Client: Here is the target, a glycosyltransferase from Nodularia spumigena, possibly just one domain: MSHVSIVIPTLNEQTSLGRTLRQLTLLNPPAWEILVVDGGSCDQTVAIAHNSLELFNGAVNVQVLLKSLKS

And here is the starting 90-residue minibinder: SPIIIIIIPPAGTGVNPQIQEILKNAGKGPPDPKERKEILKKAIDHLDDVFEALAKAKNEERAAKAERELKRLSKELGVSVHVIMPSPDD

Predicted starting complex, target first:
Amino acid sequence: MSHVSIVIPTLNEQTSLGRTLRQLTLLNPPAWEILVVDGGSCDQTVAIAHNSLELFNGAVNVQVLLKSLKS
Amino acid sequence: SPIIIIIIPPAGTGVNPQIQEILKNAGKGPPDPKERKEILKKAIDHLDDVFEALAKAKNEERAAKAERELKRLSKELGVSVHVIMPSPDD
């Protein structure tokens, strides 16, 4: 695995995020991690991100982060 | 040192060859945990400009602003930050 972090900022991207994540499963070598960073979506974006985690089947460290407030 | 690729959806509507090349040429194995955490925190903090661009419009000027902030981060931290923008052909 490469020591690369892929960061995907999302804001109301329900029509595109699933395809984007699916395409990232095809990368070889895989990234070290993929972080979907949601900026407060009001649509299905976060749900799609969570459902898409199963596509990676544990081969990549994938997380969904909700950036609604910094601390 | 860690490499960060930032993908701004709907970018990558096909497998993006630029991402593949970056992964192929990058170092292997786990990144340094402390350096990774610091770099990711700063990268995520800079995403506010990206969220603004995504919320208002997908025009090139807003994307270019986000890219400038992320390139400044790359220079500040001495790491490679690659920004993958939406494709106009898709």

Where does it sit?

Consultant: Its strand pairs with the target's strand around S5 and V7. A loop and its first helix follow the target from E13 to A31, while its second helix covers target L35, V37 and K67. All structures and binding effects here are model predictions, and experiments might show otherwise.

Client: The first round swaps P9A/V15I in the binder. P9 rests against target I8 and E13, and V15 against target L26.

Consultant: Predicted binding is about unchanged. A9 has no lasting contact, but binder P10 picks up target E13, perhaps compensating. I15 shifts to target Q23 and L24. The start remains the running best.

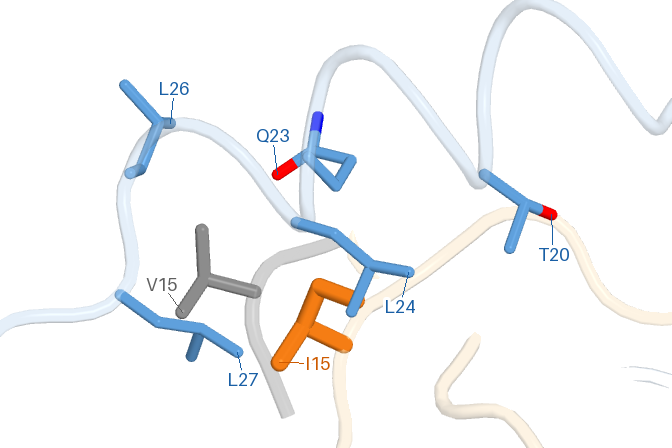
V15I near target Q23, L24 and L26, with the old side chain gray, the new one orange and target residues blue. Each close-up shows one of several predicted models, with close polar atoms joined by dashes; the discussion ignores those that don't recur across predictions.

Client: What about P9A/K28E? Binder K28 only grazes target M1 and H3.

Consultant: Again, predicted binding holds level, so neither is kept. A9 loses the proline's contacts, and E28 makes a backbone hydrogen bond to target H3. That proline seems dispensable here.

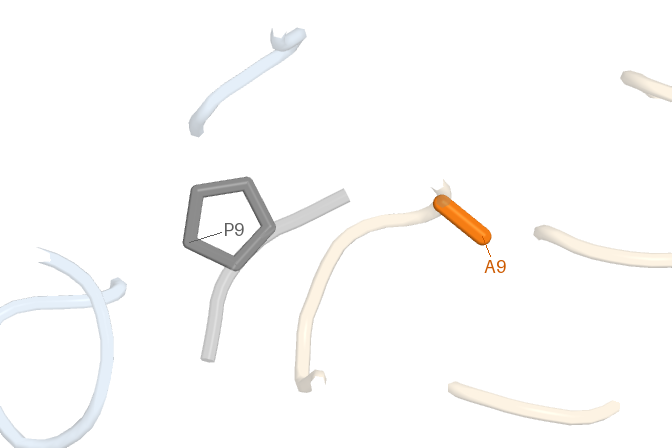
P9A, with the old binder overlaid on the new pose and no target residue close enough to draw.

Client: Next is G27E/F51L. G27 bonds backbone to backbone with target H3, and F51 lies across target P9, T10, V37, D38, G39 and K67.

Consultant: This pair is predicted to weaken binding. E27 loses that bond, L51 reaches only target P9, and the strand pairing shifts. Leucine probably cannot cover the patch as the broad ring does, though either swap could contribute.

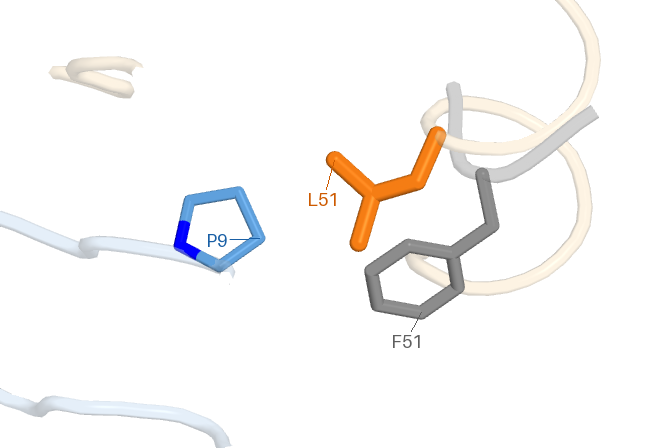
F51L beside target P9, with the old binder overlaid on the new pose.

Client: And P10L/L23F? P10 brushes target S16. L23 nestles among target V4, L27, P29 and A31, with a backbone hydrogen bond to S2.

Consultant: There is no real change in predicted binding, and the start stays. L10 remains peripheral. F23 loses the hydrogen bond but meets the same residues, so this hydrophobic pocket apparently has room for a ring.

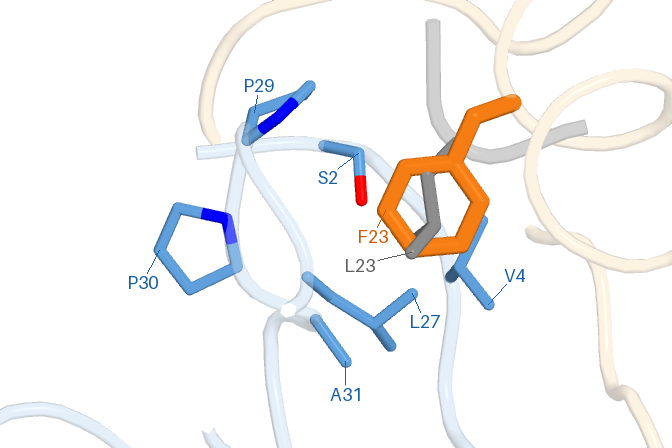
L23F among target S2, V4, L27, P29 and A31.

Client: P2S/I4V? P2 skims target H3, and I4 skims target S5 and V7.

Consultant: Binding is predicted to stay much the same. Both replacements are just as loosely engaged, so presumably little is at stake. Neither carries forward.

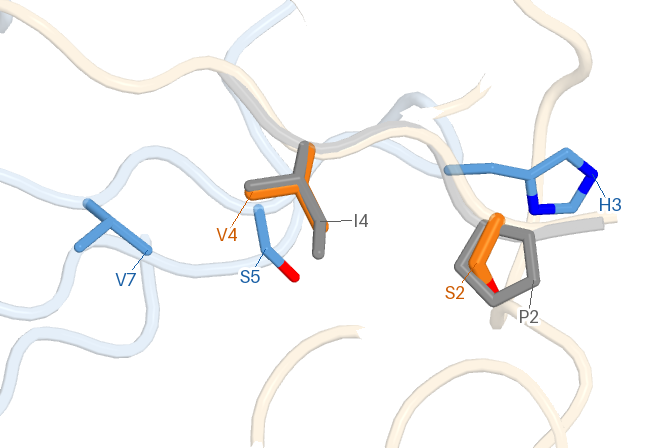
I4V and P2S near target H3, S5 and V7.

Client: Then S1G/I5V. S1 has a backbone hydrogen bond to target H3. I5 contacts target V4 and I6 and pairs with S5 and V7.

Consultant: The prediction is level, and the start stands. G1 loses its bond and V5 loses target I6, but the backbone pairing survives, which may matter more.

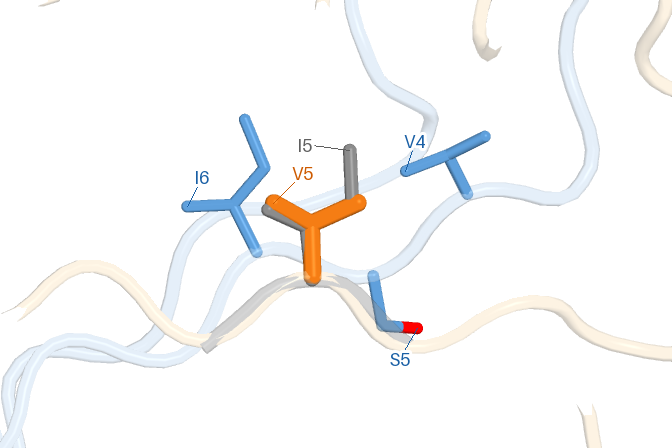
I5V beside target V4, S5 and I6.

Client: How about I4T/P31V? I4 is that loosely engaged residue, and P31 leans on target H3 and W32.

Consultant: Together they are predicted to strengthen binding, and they become the running best. V31 keeps target H3. The strand slips by a residue: T4 now pairs with target S5, and binder I6 takes over pairing with S5 and V7. Threonine suits strands and may favor this alignment, but neither swap is isolated.

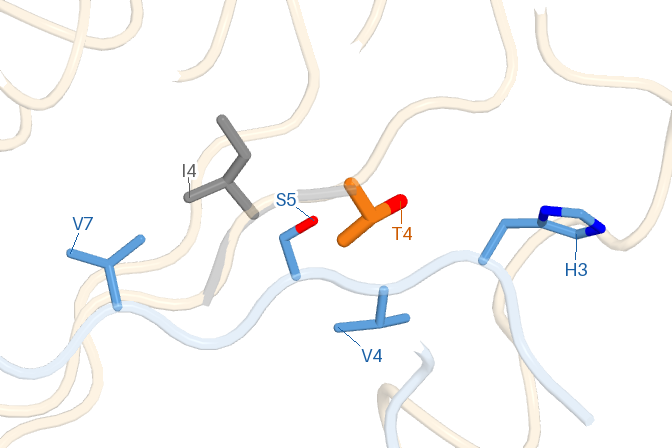
I4T near target H3, V4, S5 and V7.

Client: On that design, V15L/N59K. V15 now touches target Q23 and makes a backbone hydrogen bond to it. N59, in the third helix, has no stable contact.

Consultant: These are predicted to strengthen binding too, and both stay. L15 adds target L24, and binder A11 regains a backbone hydrogen bond to target T20. Leucine's longer reach is a plausible cause. K59 remains out of contact, though it could act indirectly.

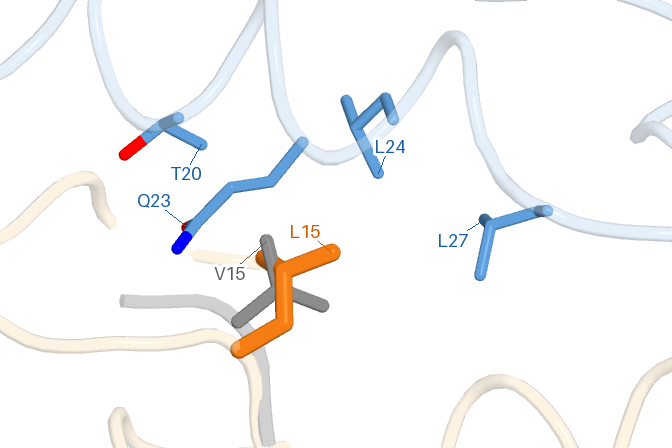
V15L near target T20, Q23, L24 and L27.

Client: Now I5V/A55K. In this alignment I5 only grazes target S5 and V7, while A55 grazes target L11.

Consultant: The pair is predicted to strengthen binding, giving a new running best. V5 settles against target V7. K55 lies along target L11 and hydrogen-bonds to the G39 backbone, which suits lysine's long carbon chain and polar tip. I5V appeared in a level round earlier, but in another alignment, so credit stays unresolved.

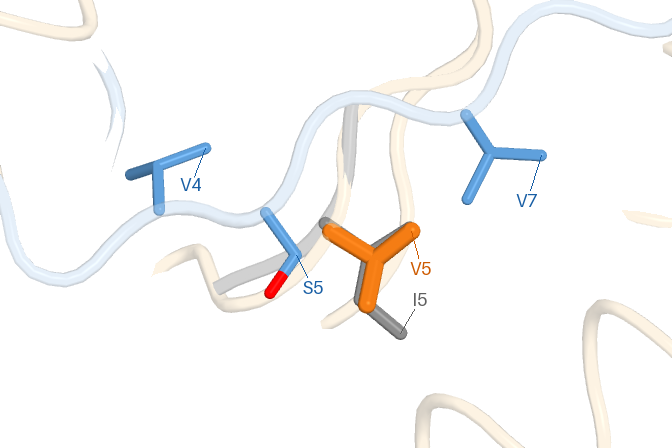
I5V beside target V4, S5 and V7.

Client: N16L/L40M? N16 has no consistent partner, and L40 sits against target L35.

Consultant: They are predicted to weaken binding greatly and are dropped. L16 reaches target L26 and L27, and M40 trades L35 for S5 and V7. Meanwhile binder P10 leaves target S16 and L17, and binder G12 loses its bond to target R19. The new contacts may come at the cost of the loop's seating.

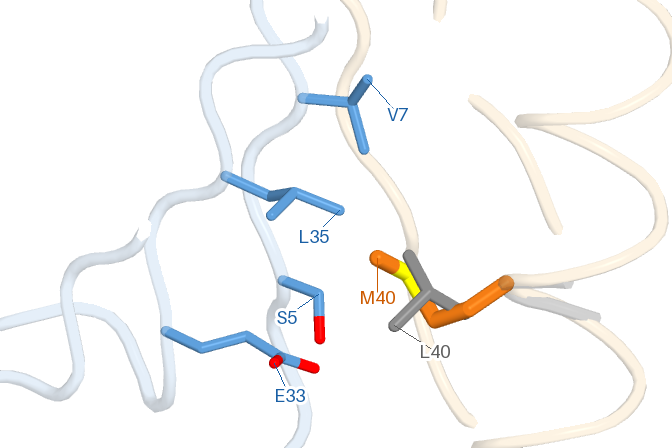
L40M near target S5, V7, E33 and L35.

Client: What of D48F/E52D? D48 forms a salt bridge with target K67, and E52 has no lasting contact.

Consultant: That is predicted to weaken binding sharply. F48 spreads over target P9, V37, G39 and K67, but the salt bridge is gone, and the same loop contacts go. D52 stays unengaged. Extra hydrophobic contact apparently cannot replace the charge pair.

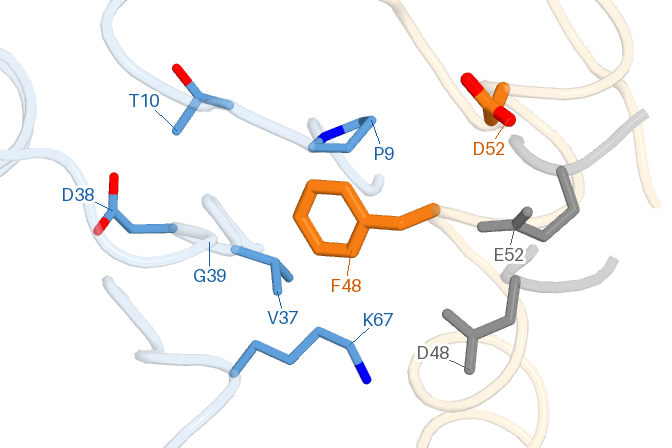
D48F and E52D with target P9, V37, G39 and K67, the old binder overlaid on the new pose.

Client: And A11G/D48F? Besides that salt bridge, it involves A11, with its backbone hydrogen bond to target T20.

Consultant: This too is predicted to weaken binding greatly. F48 covers the same patch plus target L69. G11 loses the T20 bond, perhaps through added flexibility. The shared swap casts suspicion on D48F, although it never appears alone.

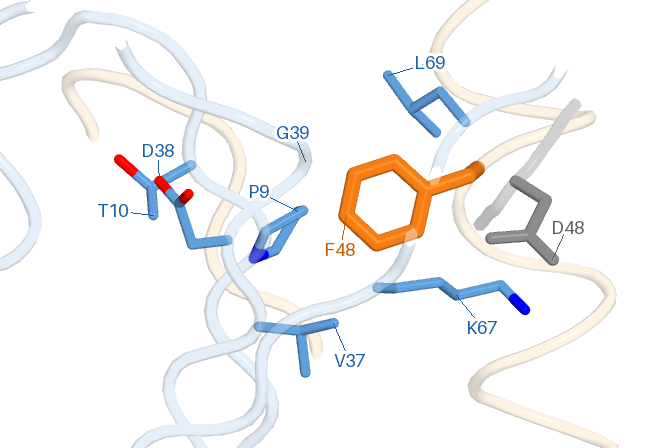
D48F among target P9, V37, G39, K67 and L69.

Client: G14N/D48V, then? G14 lightly brushes target R19 and Q23, and D48 again starts paired with target K67.

Consultant: It is predicted to weaken binding, though less severely. N14 stays marginal, and V48 contacts target P9, V37 and K67. Neither ring nor small branched chain can balance the lysine's charge, which likely explains part of each loss. The running best keeps D48.

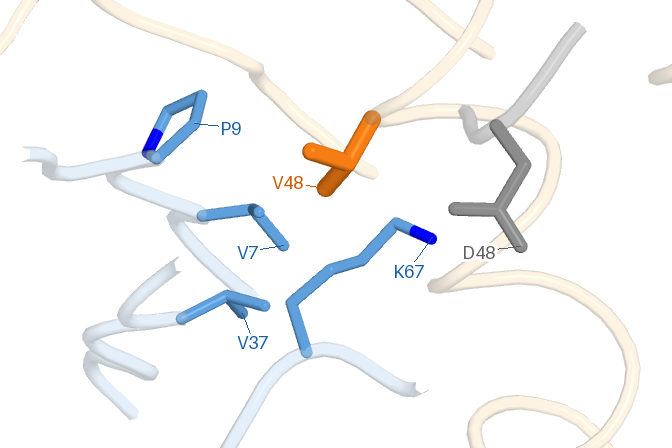
D48V near target P9, V37 and K67, with the old binder overlaid on the new pose.

Client: Next, V5L/P10K. V5 meets target V7, and P10 now fits among target I8, E13, S16 and L17.

Consultant: These swaps are predicted to weaken binding by a large margin. L5 only skims target S5, and K10 scarcely reaches target E13 despite the opposite charge. Proline's compact ring probably suits this recess. Its replacement was tolerated earlier, when it lay outside it.

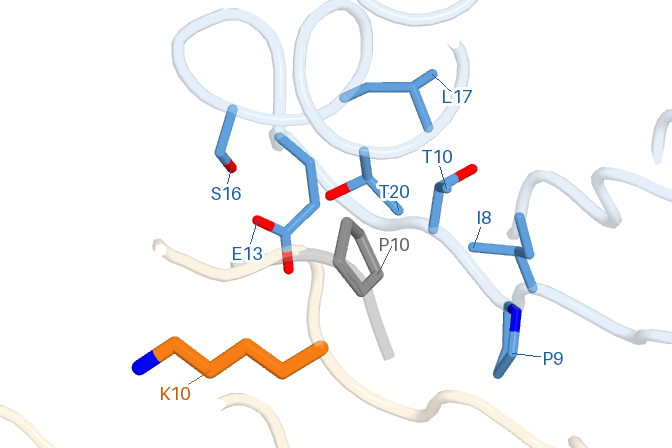
P10K near target I8, E13, S16 and L17.

Client: I19V/K28E? I19 touches target L27, and K28 has no steady partner.

Consultant: Predicted binding hardly moves, so the running best stands. V19 still reaches target L27, and E28 merely grazes target M1. A smaller hydrophobic residue seems sufficient at binder position 19.

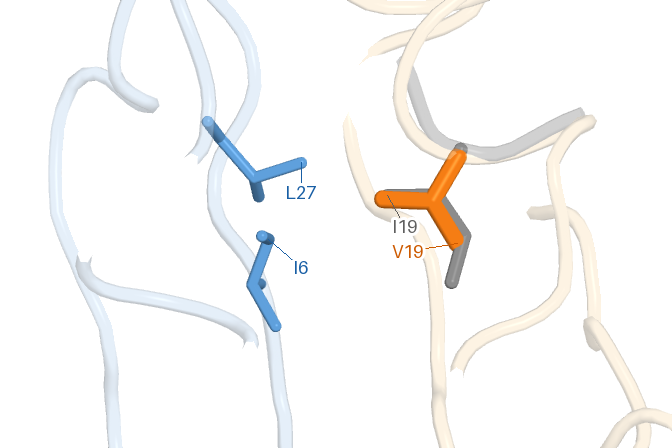
I19V beside target I6 and L27.

Client: How about P10A/V31D? P10 occupies that recess, and V31 rests on target H3.

Consultant: The combination is predicted to weaken binding. D31 retains target H3. A10 keeps target E13 and L17 and gains T10 and a backbone bond to T20, but loses I8 and S16. The loop's bonds to target R19 and Q23 also disappear. Proline's rigidity may hold this loop in place, though the new charge could matter too.

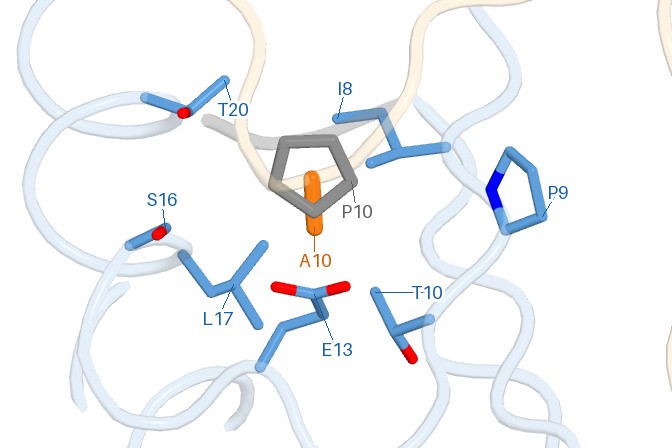
P10A near target I8, T10, E13, S16, L17 and T20.

Client: And Q20F/L23H? Q20 contacts target L27 and N28 and hydrogen-bonds to the N28 backbone. L23 sits among target S2, V4, L27 and A31.

Consultant: They are predicted to weaken binding drastically, with no reliable pose from which to read contacts. Phenylalanine cannot make glutamine's side-chain hydrogen bond, and histidine brings polarity to a hydrophobic pocket. Since L23F was tolerated, polarity seems a likelier problem there than size, but either swap could be responsible.

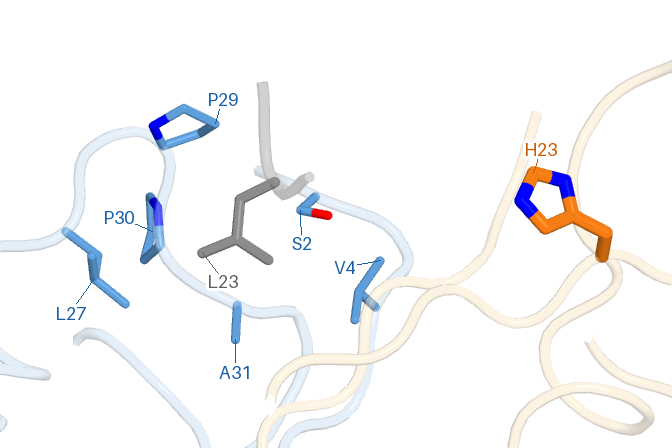
L23H near target V4, L27, P29 and A31, with the variant overlaid on the earlier design's pose.

Client: Which design comes out best overall?

Consultant: The one carrying I4T/I5V/V15L/P31V/A55K/N59K. It is predicted to bind far more strongly than the start, with a confidently modelled interface. Its sequence is: SPITVIIIPPAGTGLNPQIQEILKNAGKGPVDPKERKEILKKAIDHLDDVFEALKKAKKEERAAKAERELKRLSKELGVSVHVIMPSPDD

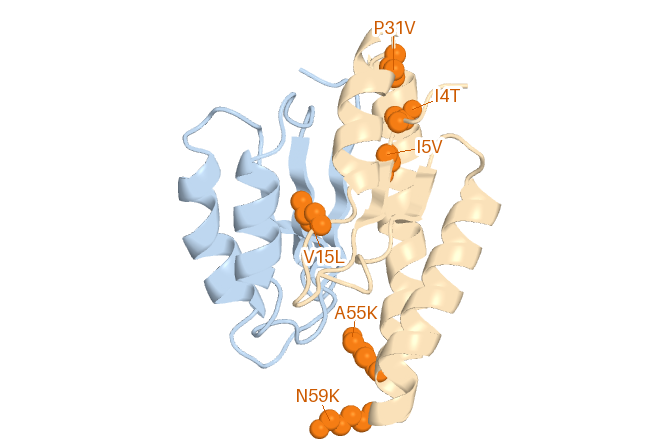
The final complex, with the target pale blue, the binder pale orange and side chains that differ from the start as orange spheres.

Client: So what does this target want from a binder?

Consultant: The predictions favor a strand of beta-branched residues, with binder T4, I6 and I8 pairing with target S5 and V7. They favor proline at binder position 10, against target I8 and L17, and leucine at 15, against target L24. In the first helix, they favor hydrophobic residues at 19 and 23 around target L27, with Q20 bonding to target N28.

In the second helix, they favor an acid at 48 for target K67, an aromatic ring at 51 over target P9 and V37, and lysine at 55 reaching target L11 and G39. Because swaps came in pairs, these preferences are inferences. The predictions argue against making D48 hydrophobic, shrinking F51, putting a polar residue at 23, or adding contacts that unseat the loop around binder P10.